# Minibinder variants against an Ideonella response regulator

The target is a response regulator transcription factor from an unclassified Ideonella, or possibly one domain of it.

Target sequence: MSTAVVLAPSILVVDARAAYRTHSACLIRNRWPDARIHEASDAAGALVEAAEGTTDLVLIDLPHEAGLALVQRLRESQPKCHMALLADAPTATQTRQAAAAQVSLFNKPVTGDVIDQVLALVGWDD

Starting minibinder sequence: SSSISEERVKKYSERGDEVLKKASREALERIDRALEENPDAEFKKAILDGDIAVFKFGDGGKTLYFFLIREGDEWRLLSIILLRKR

This is the structural model for those sequences.
Amino acid sequence: MSTAVVLAPSILVVDARAAYRTHSACLIRNRWPDARIHEASDAAGALVEAAEGTTDLVLIDLPHEAGLALVQRLRESQPKCHMALLADAPTATQTRQAAAAQVSLFNKPVTGDVIDQVLALVGWDD
Amino acid sequence: SSSISEERVKKYSERGDEVLKKASREALERIDRALEENPDAEFKKAILDGDIAVFKFGDGGKTLYFFLIREGDEWRLLSIILLRKR
Repeated sequence: MSTAVVLAPSILVVDARAAYRTHSACLIRNRWPDARIHEASDAAGALVEAAEGTTDLVLIDLPHEAGLALVQRLRESQPKCHMALLADAPTATQTRQAAAAQVSLFNKPVTGDVIDQVLALVGWDD
Repeated sequence: SSSISEERVKKYSERGDEVLKKASREALERIDRALEENPDAEFKKAILDGDIAVFKFGDGGKTLYFFLIREGDEWRLLSIILLRKR
């Protein structure tokens, strides 16, 4: 059976600070009005949200160690999920750690250009 | 300086007004232009969360967001985002 139902992308935004989560969500909705956006305020909440369905992308703005730990947990439980880390002025060590974890790292502040690059990870361009 | 955005915000939010008083000239000019283009949009609320401020305006058919980020003593415009209701 080759019937395809094109579902809107499912995106999880992880950030403890509500205004920053709202900014990212608004930028995403402006670009993908049909995106299903879920939010979590920490890593534990993110794991719960991701477990409730298929998630295409997780955008993570947590302290670096917590963010990488979440990436590892999600890679084990959601292997097809794309992930993006956000960082404010990351150190060379932090950049190398993200590369070693094979997760894309993006600089804050989150702008429209940053969101465009993040959304490109999903390949939603049709 | 007194602008359309500052006058509308000052009426409903003292903390939002303080942010706009420290906003860059470019930020205020872009915000004022967006409000002139959307004259029915009414201020709904301001949210201040660390170095980011959010100003929400709406009119029942659309929501207009202004996001500012603090850089030192000045607030700069980060995004202007228009979302239409379906």

All structures and binding changes here come from computational predictions of the interface, not from measurements.

## Strand 4 and the target helix

Each trial alters the template, the best design so far, which at first is the starting sequence. In the Leu78→Lys variant, the predicted interaction with the target is greatly weakened. Binder Leu78, on strand 4, rests against target His23 and Pro109, and with lysine there the binder cannot be placed reliably. Losing that hydrophobic contact may be costly in this background. The template is unchanged.

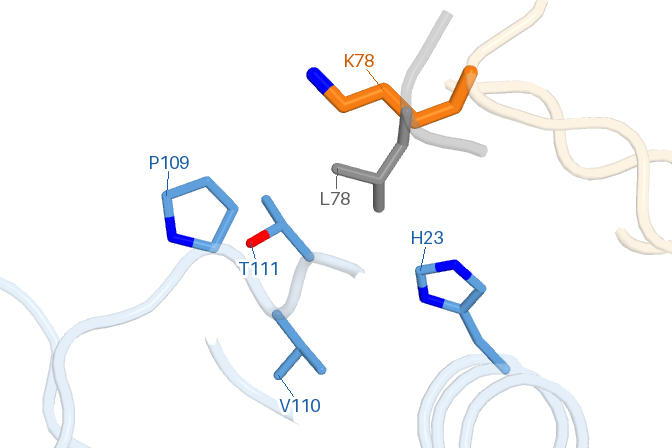
Leu78→Lys beside target His23, Pro109, Val110 and Thr111, with the old side chain gray, the new one orange and target residues blue. Only one of the repeated predictions is pictured each time, with dashes for its possible hydrogen bonds; the text counts only contacts that most of the models share.

The next trial examines Ser79→Asn, Ile81→Met and Leu83→Ala. Predicted binding is sharply diminished. In the template, Ser79 hydrogen-bonds to target His23, while Ile81 and Leu83 together cover target Cys26, Leu27, Arg29 and Asn30. The variant has no dependable binding geometry and is dropped, with no single swap identifiable as the cause.

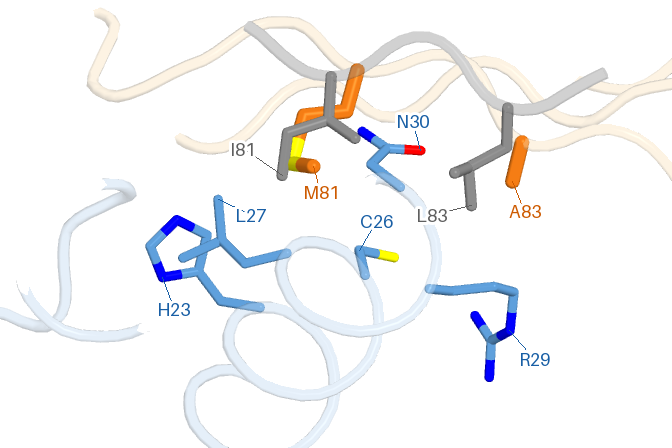
Ile81→Met and Leu83→Ala with target His23, Cys26, Leu27, Arg29 and Asn30.

The joint effect of Ile52→Val, Leu78→Lys and Ile81→Met is a large reduction in modelled engagement. The original side chains meet the target at Tyr20, at His23 and Pro109, and along the helix, respectively. The new complex is too uncertain to read, and the template stays. The lysine alone gives a large loss too, so the other swaps cannot be judged.

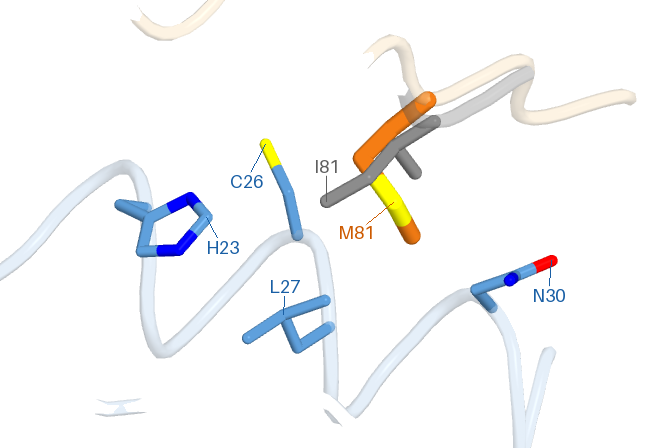
Ile81→Met with target His23, Cys26, Leu27 and Asn30.

## Strands 2 and 3

In the Val54→Pro variant, the predicted interaction is roughly preserved. Both residues touch target Ala19 from strand 2, and binder Asp51 gains a backbone hydrogen bond to target Tyr20. Proline usually suits a strand poorly, but its ring appears able to supply this small nonpolar contact. The template keeps valine.

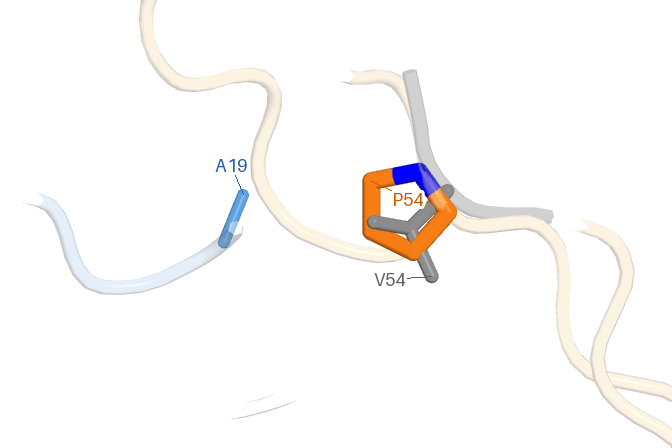
Val54→Pro next to target Ala19.

Here the swap is Phe67→Leu, and computed binding is greatly diminished. Binder Phe67 projects from strand 3 onto target Thr22, His23 and Cys26, whereas the leucine variant finds no convincing placement. Leucine is also hydrophobic, which suggests that the ring's size or flat shape matters. Phenylalanine stays.

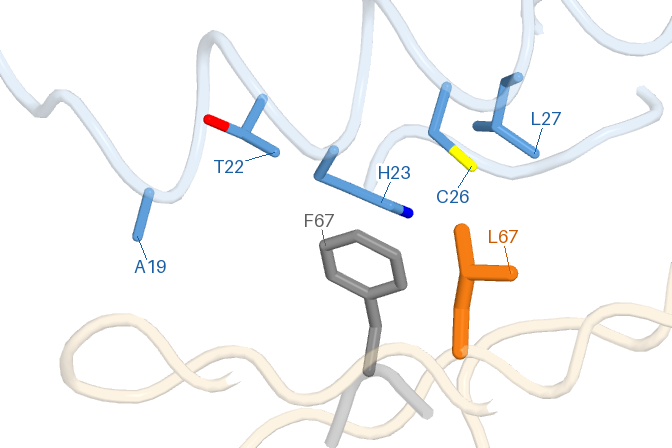
Phe67→Leu among target Ala19, Thr22, His23, Cys26 and Leu27.

With Phe67→Gln, Ile69→Gln and Ile81→Met, expected engagement falls far below the template's, and the swaps are discarded. Binder Phe67 and Ile81 both lie against the target helix, while Ile69 has no consistent partner. The variant's contacts cannot be assigned. Trading the ring for a polar amide is a plausible cause, though this trial does not isolate it.

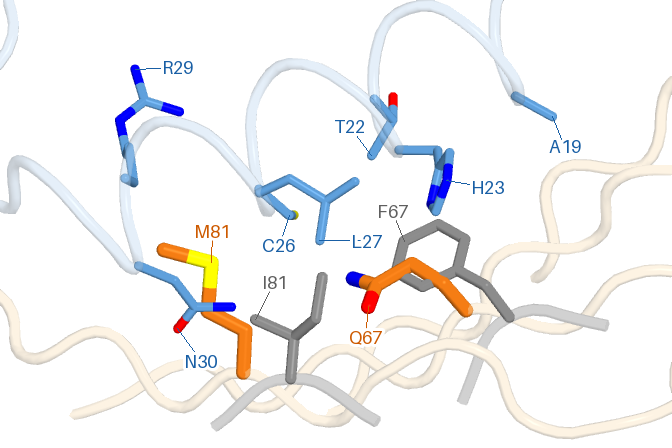
Phe67→Gln and Ile81→Met with target residues including Thr22, His23, Cys26, Leu27 and Asn30.

## The loop before strand 2 and position 78

In the variant combining Gly50→Glu, Val54→Ala and Leu78→Lys, the predicted interaction is greatly strengthened. Binder position 50, in the loop, has no stable target contact before or after. Ala54 only grazes target Ala19, and Lys78 keeps the contact with target His23 but not Pro109. Elsewhere, binder Ile47 settles against target Ala18 and Thr22, binder Asp51 meets target Tyr20, and binder Ile81 leaves target Asn30.

These shifts suggest that the binder sits a little differently, perhaps because alanine takes less room or the loop stiffens without glycine. No swap can be credited individually, and the lysine that is harmful alone shows how much the background matters. This variant becomes the template.

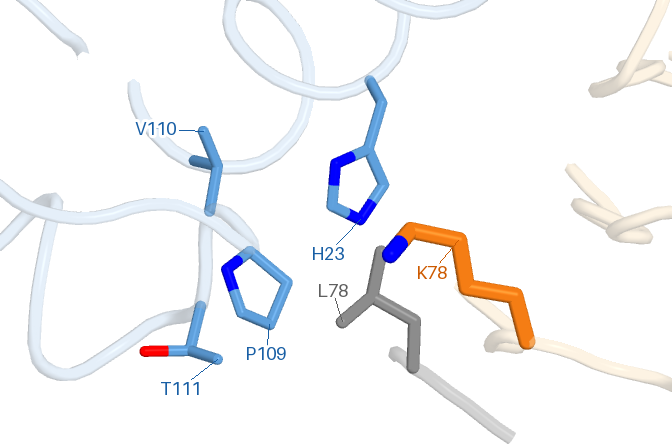
Leu78→Lys with target His23, Pro109, Val110 and Thr111.

Lys78→Gln is examined next, and modelled binding is essentially unaffected. Where lysine leans on target His23, glutamine only brushes His23, Pro109 and Val110, while binder Ile81 regains target Asn30. A positive charge at position 78 therefore seems unnecessary, although the template retains lysine.

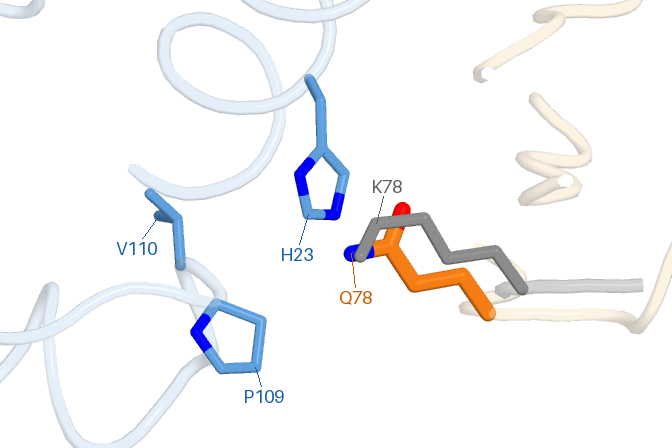
Lys78→Gln near target His23, Pro109 and Val110.

The effect of Asp51→Ile on predicted engagement is a steep reduction. In the template, this loop aspartate forms a salt bridge with target Arg17 and both hydrogen-bonds to and rests against target Tyr20. Isoleucine can make neither polar interaction, which may be why the variant has no trustworthy docked position. Asp51 stays.

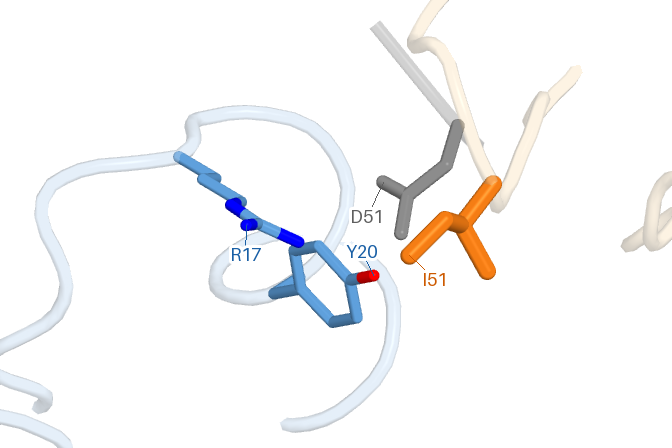
Asp51→Ile beside target Arg17 and Tyr20.

## Around target His23

In the Phe67→Thr variant, the computed interaction is much weaker, so the template stands. The ring's contacts with target Thr22, His23 and Cys26 give way to a poorly defined complex. Threonine suits strands well but, like leucine, is probably too small to cover this patch.

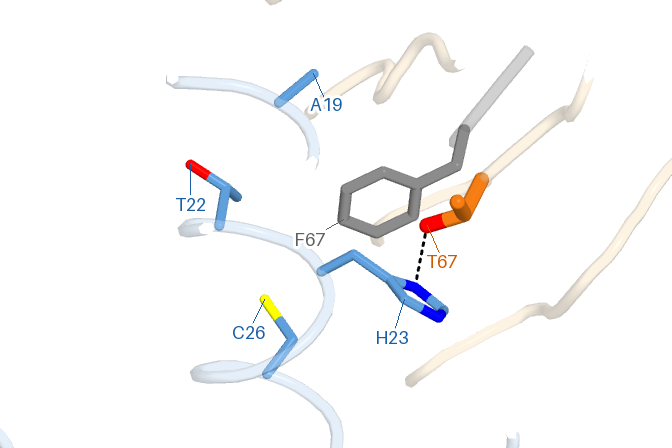
Phe67→Thr facing target Ala19, Thr22, His23 and Cys26.

This trial examines Ser79→Asp, which enhances predicted binding. Serine offers a hydrogen bond to target His23, and aspartate keeps that bond while also fitting against the histidine. A carboxylate is a good acceptor for an imidazole NH, and its extra bulk may make the fit snugger. Asp79 enters the template.

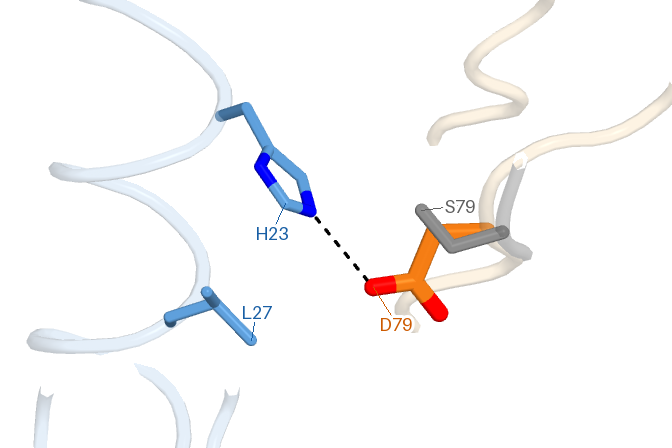
Ser79→Asp with target His23 and Leu27.

Together, Ala54→Val, Lys78→Thr and Asp79→Gln reduce modelled engagement severely. Valine restores fuller contact with target Ala19, threonine has no lasting target contact, and glutamine hydrogen-bonds to target His23 without aspartate's close fit. Binder Arg86 reaches target Asp34, but the backbone hydrogen bond from binder Leu82 to target Asn30 disappears. A looser strand 4 could explain the loss, though the swaps cannot be separated. None is kept.

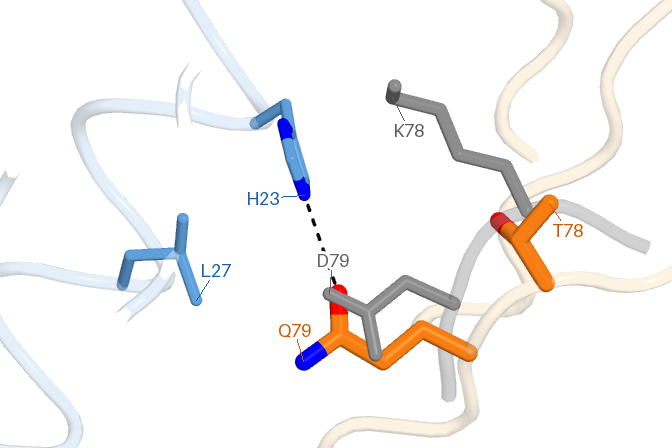
Lys78→Thr and Asp79→Gln with target His23 and Leu27.

## Around target Tyr20

In the Asp51→Trp variant, the expected interaction is greatly weakened. Aspartate lies against target Tyr20 and hydrogen-bonds to it, whereas tryptophan, for all its size, hardly makes contact. Together with the isoleucine result, this suggests that the loop needs a small polar acceptor here. The template keeps Asp51.

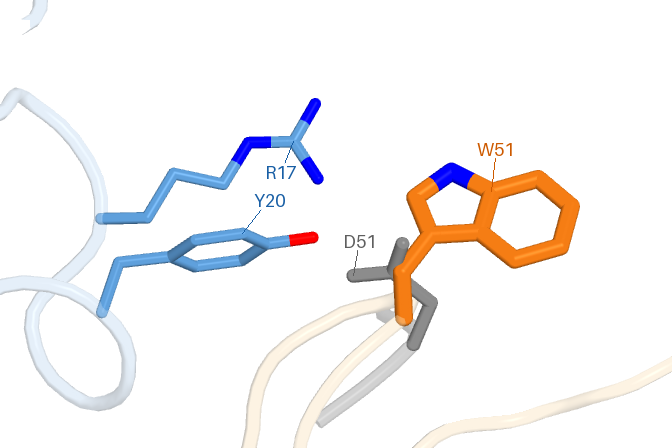
Asp51→Trp beside target Arg17 and Tyr20.

Here Ile69→Val is examined, and predicted binding is about the same. Binder Ile69, on strand 3, only skims target Tyr20, and the shorter valine loses even that. The contact apparently contributes little, and the swap is not carried forward.

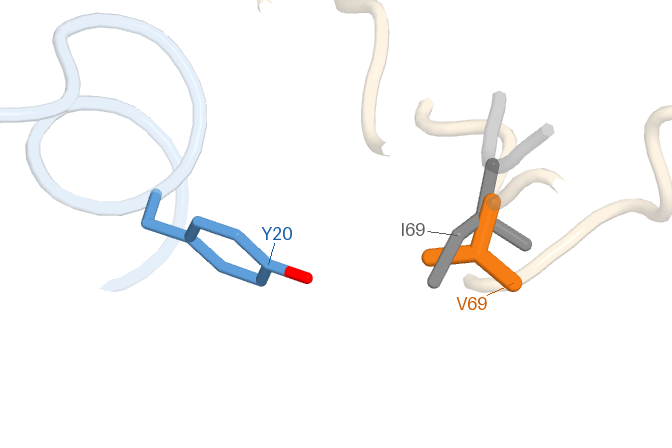
Ile69→Val near target Tyr20.

The effect of Ile52→Met on computed engagement is an improvement over the template. Both side chains sit against target Ala19 and Tyr20 from strand 2. The new contacts arise nearby, where binder Asp49 now touches target Tyr20 and hydrogen-bonds to its backbone. Flexible, unbranched methionine may let the loop settle closer. Met52 joins the template.

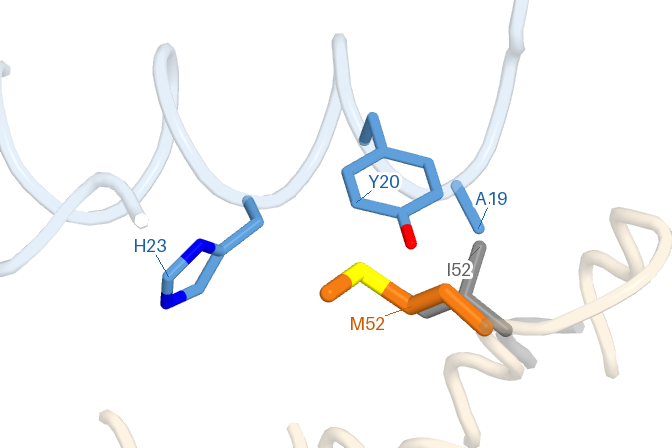
Ile52→Met with target Ala19, Tyr20 and His23.

## Across the binder's sheet and loop

In the Leu82→Trp variant, the predicted interaction is largely preserved. Either residue hydrogen-bonds to target Asn30 through its backbone, which probably explains why the side chain matters little. Binder Met52 gains contact with target His23, and binder Leu83 with target Cys26, without clear benefit. Leucine stays.

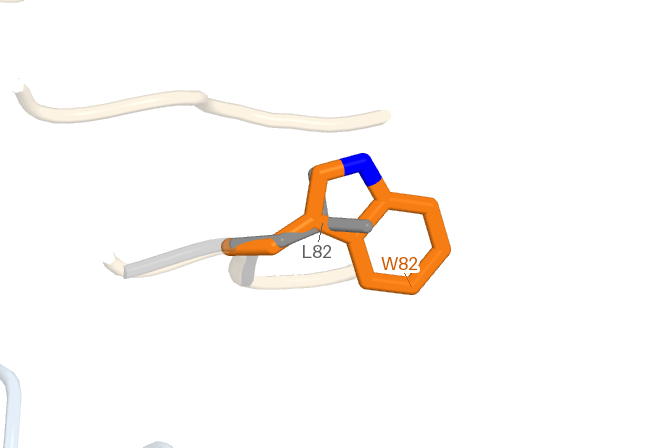
Leu82→Trp, with no target residue close enough to be drawn.

Ile69→Thr leaves modelled binding practically unaffected and is not adopted. The faint contact with target Tyr20 goes, while binder Asp49 picks up target Ala18 and binder Leu83 picks up target Cys26. Since valine and polar threonine are both tolerated, position 69 appears peripheral.

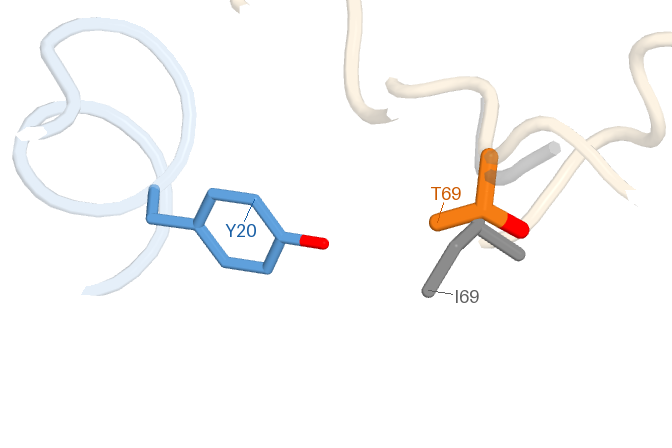
Ile69→Thr near target Tyr20.

With Asp51→Val, Phe67→Ala and Leu83→Gln, predicted engagement is far below the template's. These swaps remove the side chain that hydrogen-bonds to target Tyr20, the ring on the target helix, and the leucine against target Arg29 and Asn30. No reliable complex emerges, and the template stays. Earlier losses at binder positions 51 and 67 make those swaps likely contributors, while the glutamine's effect is unknown.

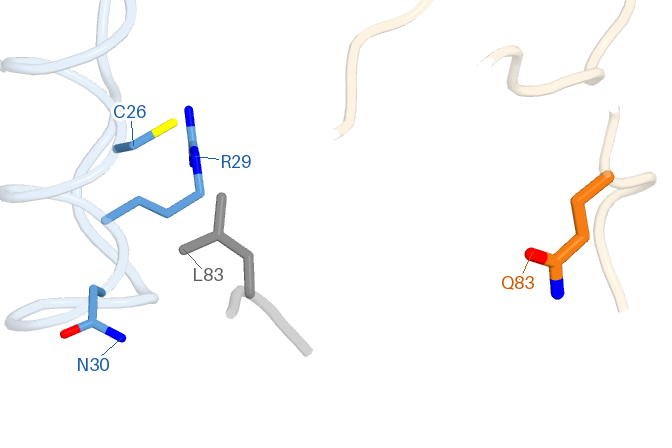
Leu83→Gln with target Cys26, Arg29 and Asn30, shown with the variant laid onto the earlier design's pose.

## The whole interface

The best design overall carries Gly50→Glu, Ile52→Met, Val54→Ala, Leu78→Lys and Ser79→Asp, and it is predicted to bind far better than the start, with a confidently modelled interface.

Final sequence: SSSISEERVKKYSERGDEVLKKASREALERIDRALEENPDAEFKKAILDEDMAAFKFGDGGKTLYFFLIREGDEWRLKDIILLRKR

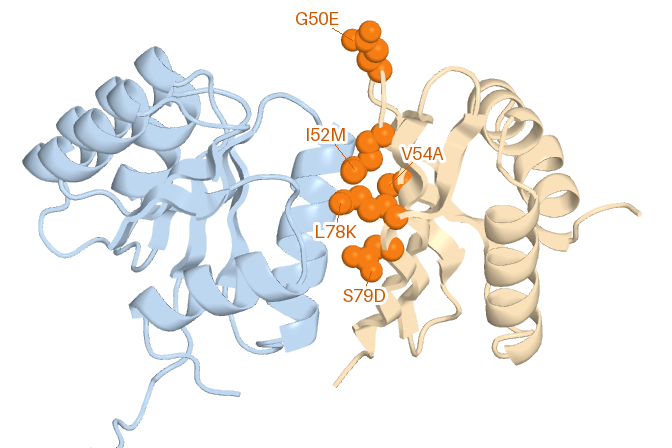
The whole final complex, with the target pale blue, the binder pale orange and the side chains that differ from the start as orange spheres.

The predictions favor a largely hydrophobic sheet laid along the target helix, with aspartates at specific polar sites. At the center, they favor a broad aromatic ring at binder position 67, over target Thr22, His23 and Cys26. Binder Ile47, Tyr65, Ile81 and Leu83 extend that surface, although none is varied alone. At position 79, aspartate is preferred to serine as the partner for target His23.

Around target Arg17 to Tyr20, the favored binder has Asp49 hydrogen-bonding to the target backbone, Asp51 hydrogen-bonding to the tyrosine, and a flexible hydrophobic methionine at position 52. Binder Glu50, Ala54 and Lys78 are supported only as a set, with glutamine about as good at 78. Positions 69 and 82 tolerate the swaps tried. The changes to avoid, on these predictions, are a smaller nonaromatic residue at 67, a hydrophobic one at 51, and lysine at 78 without the accompanying swaps at 50 and 54.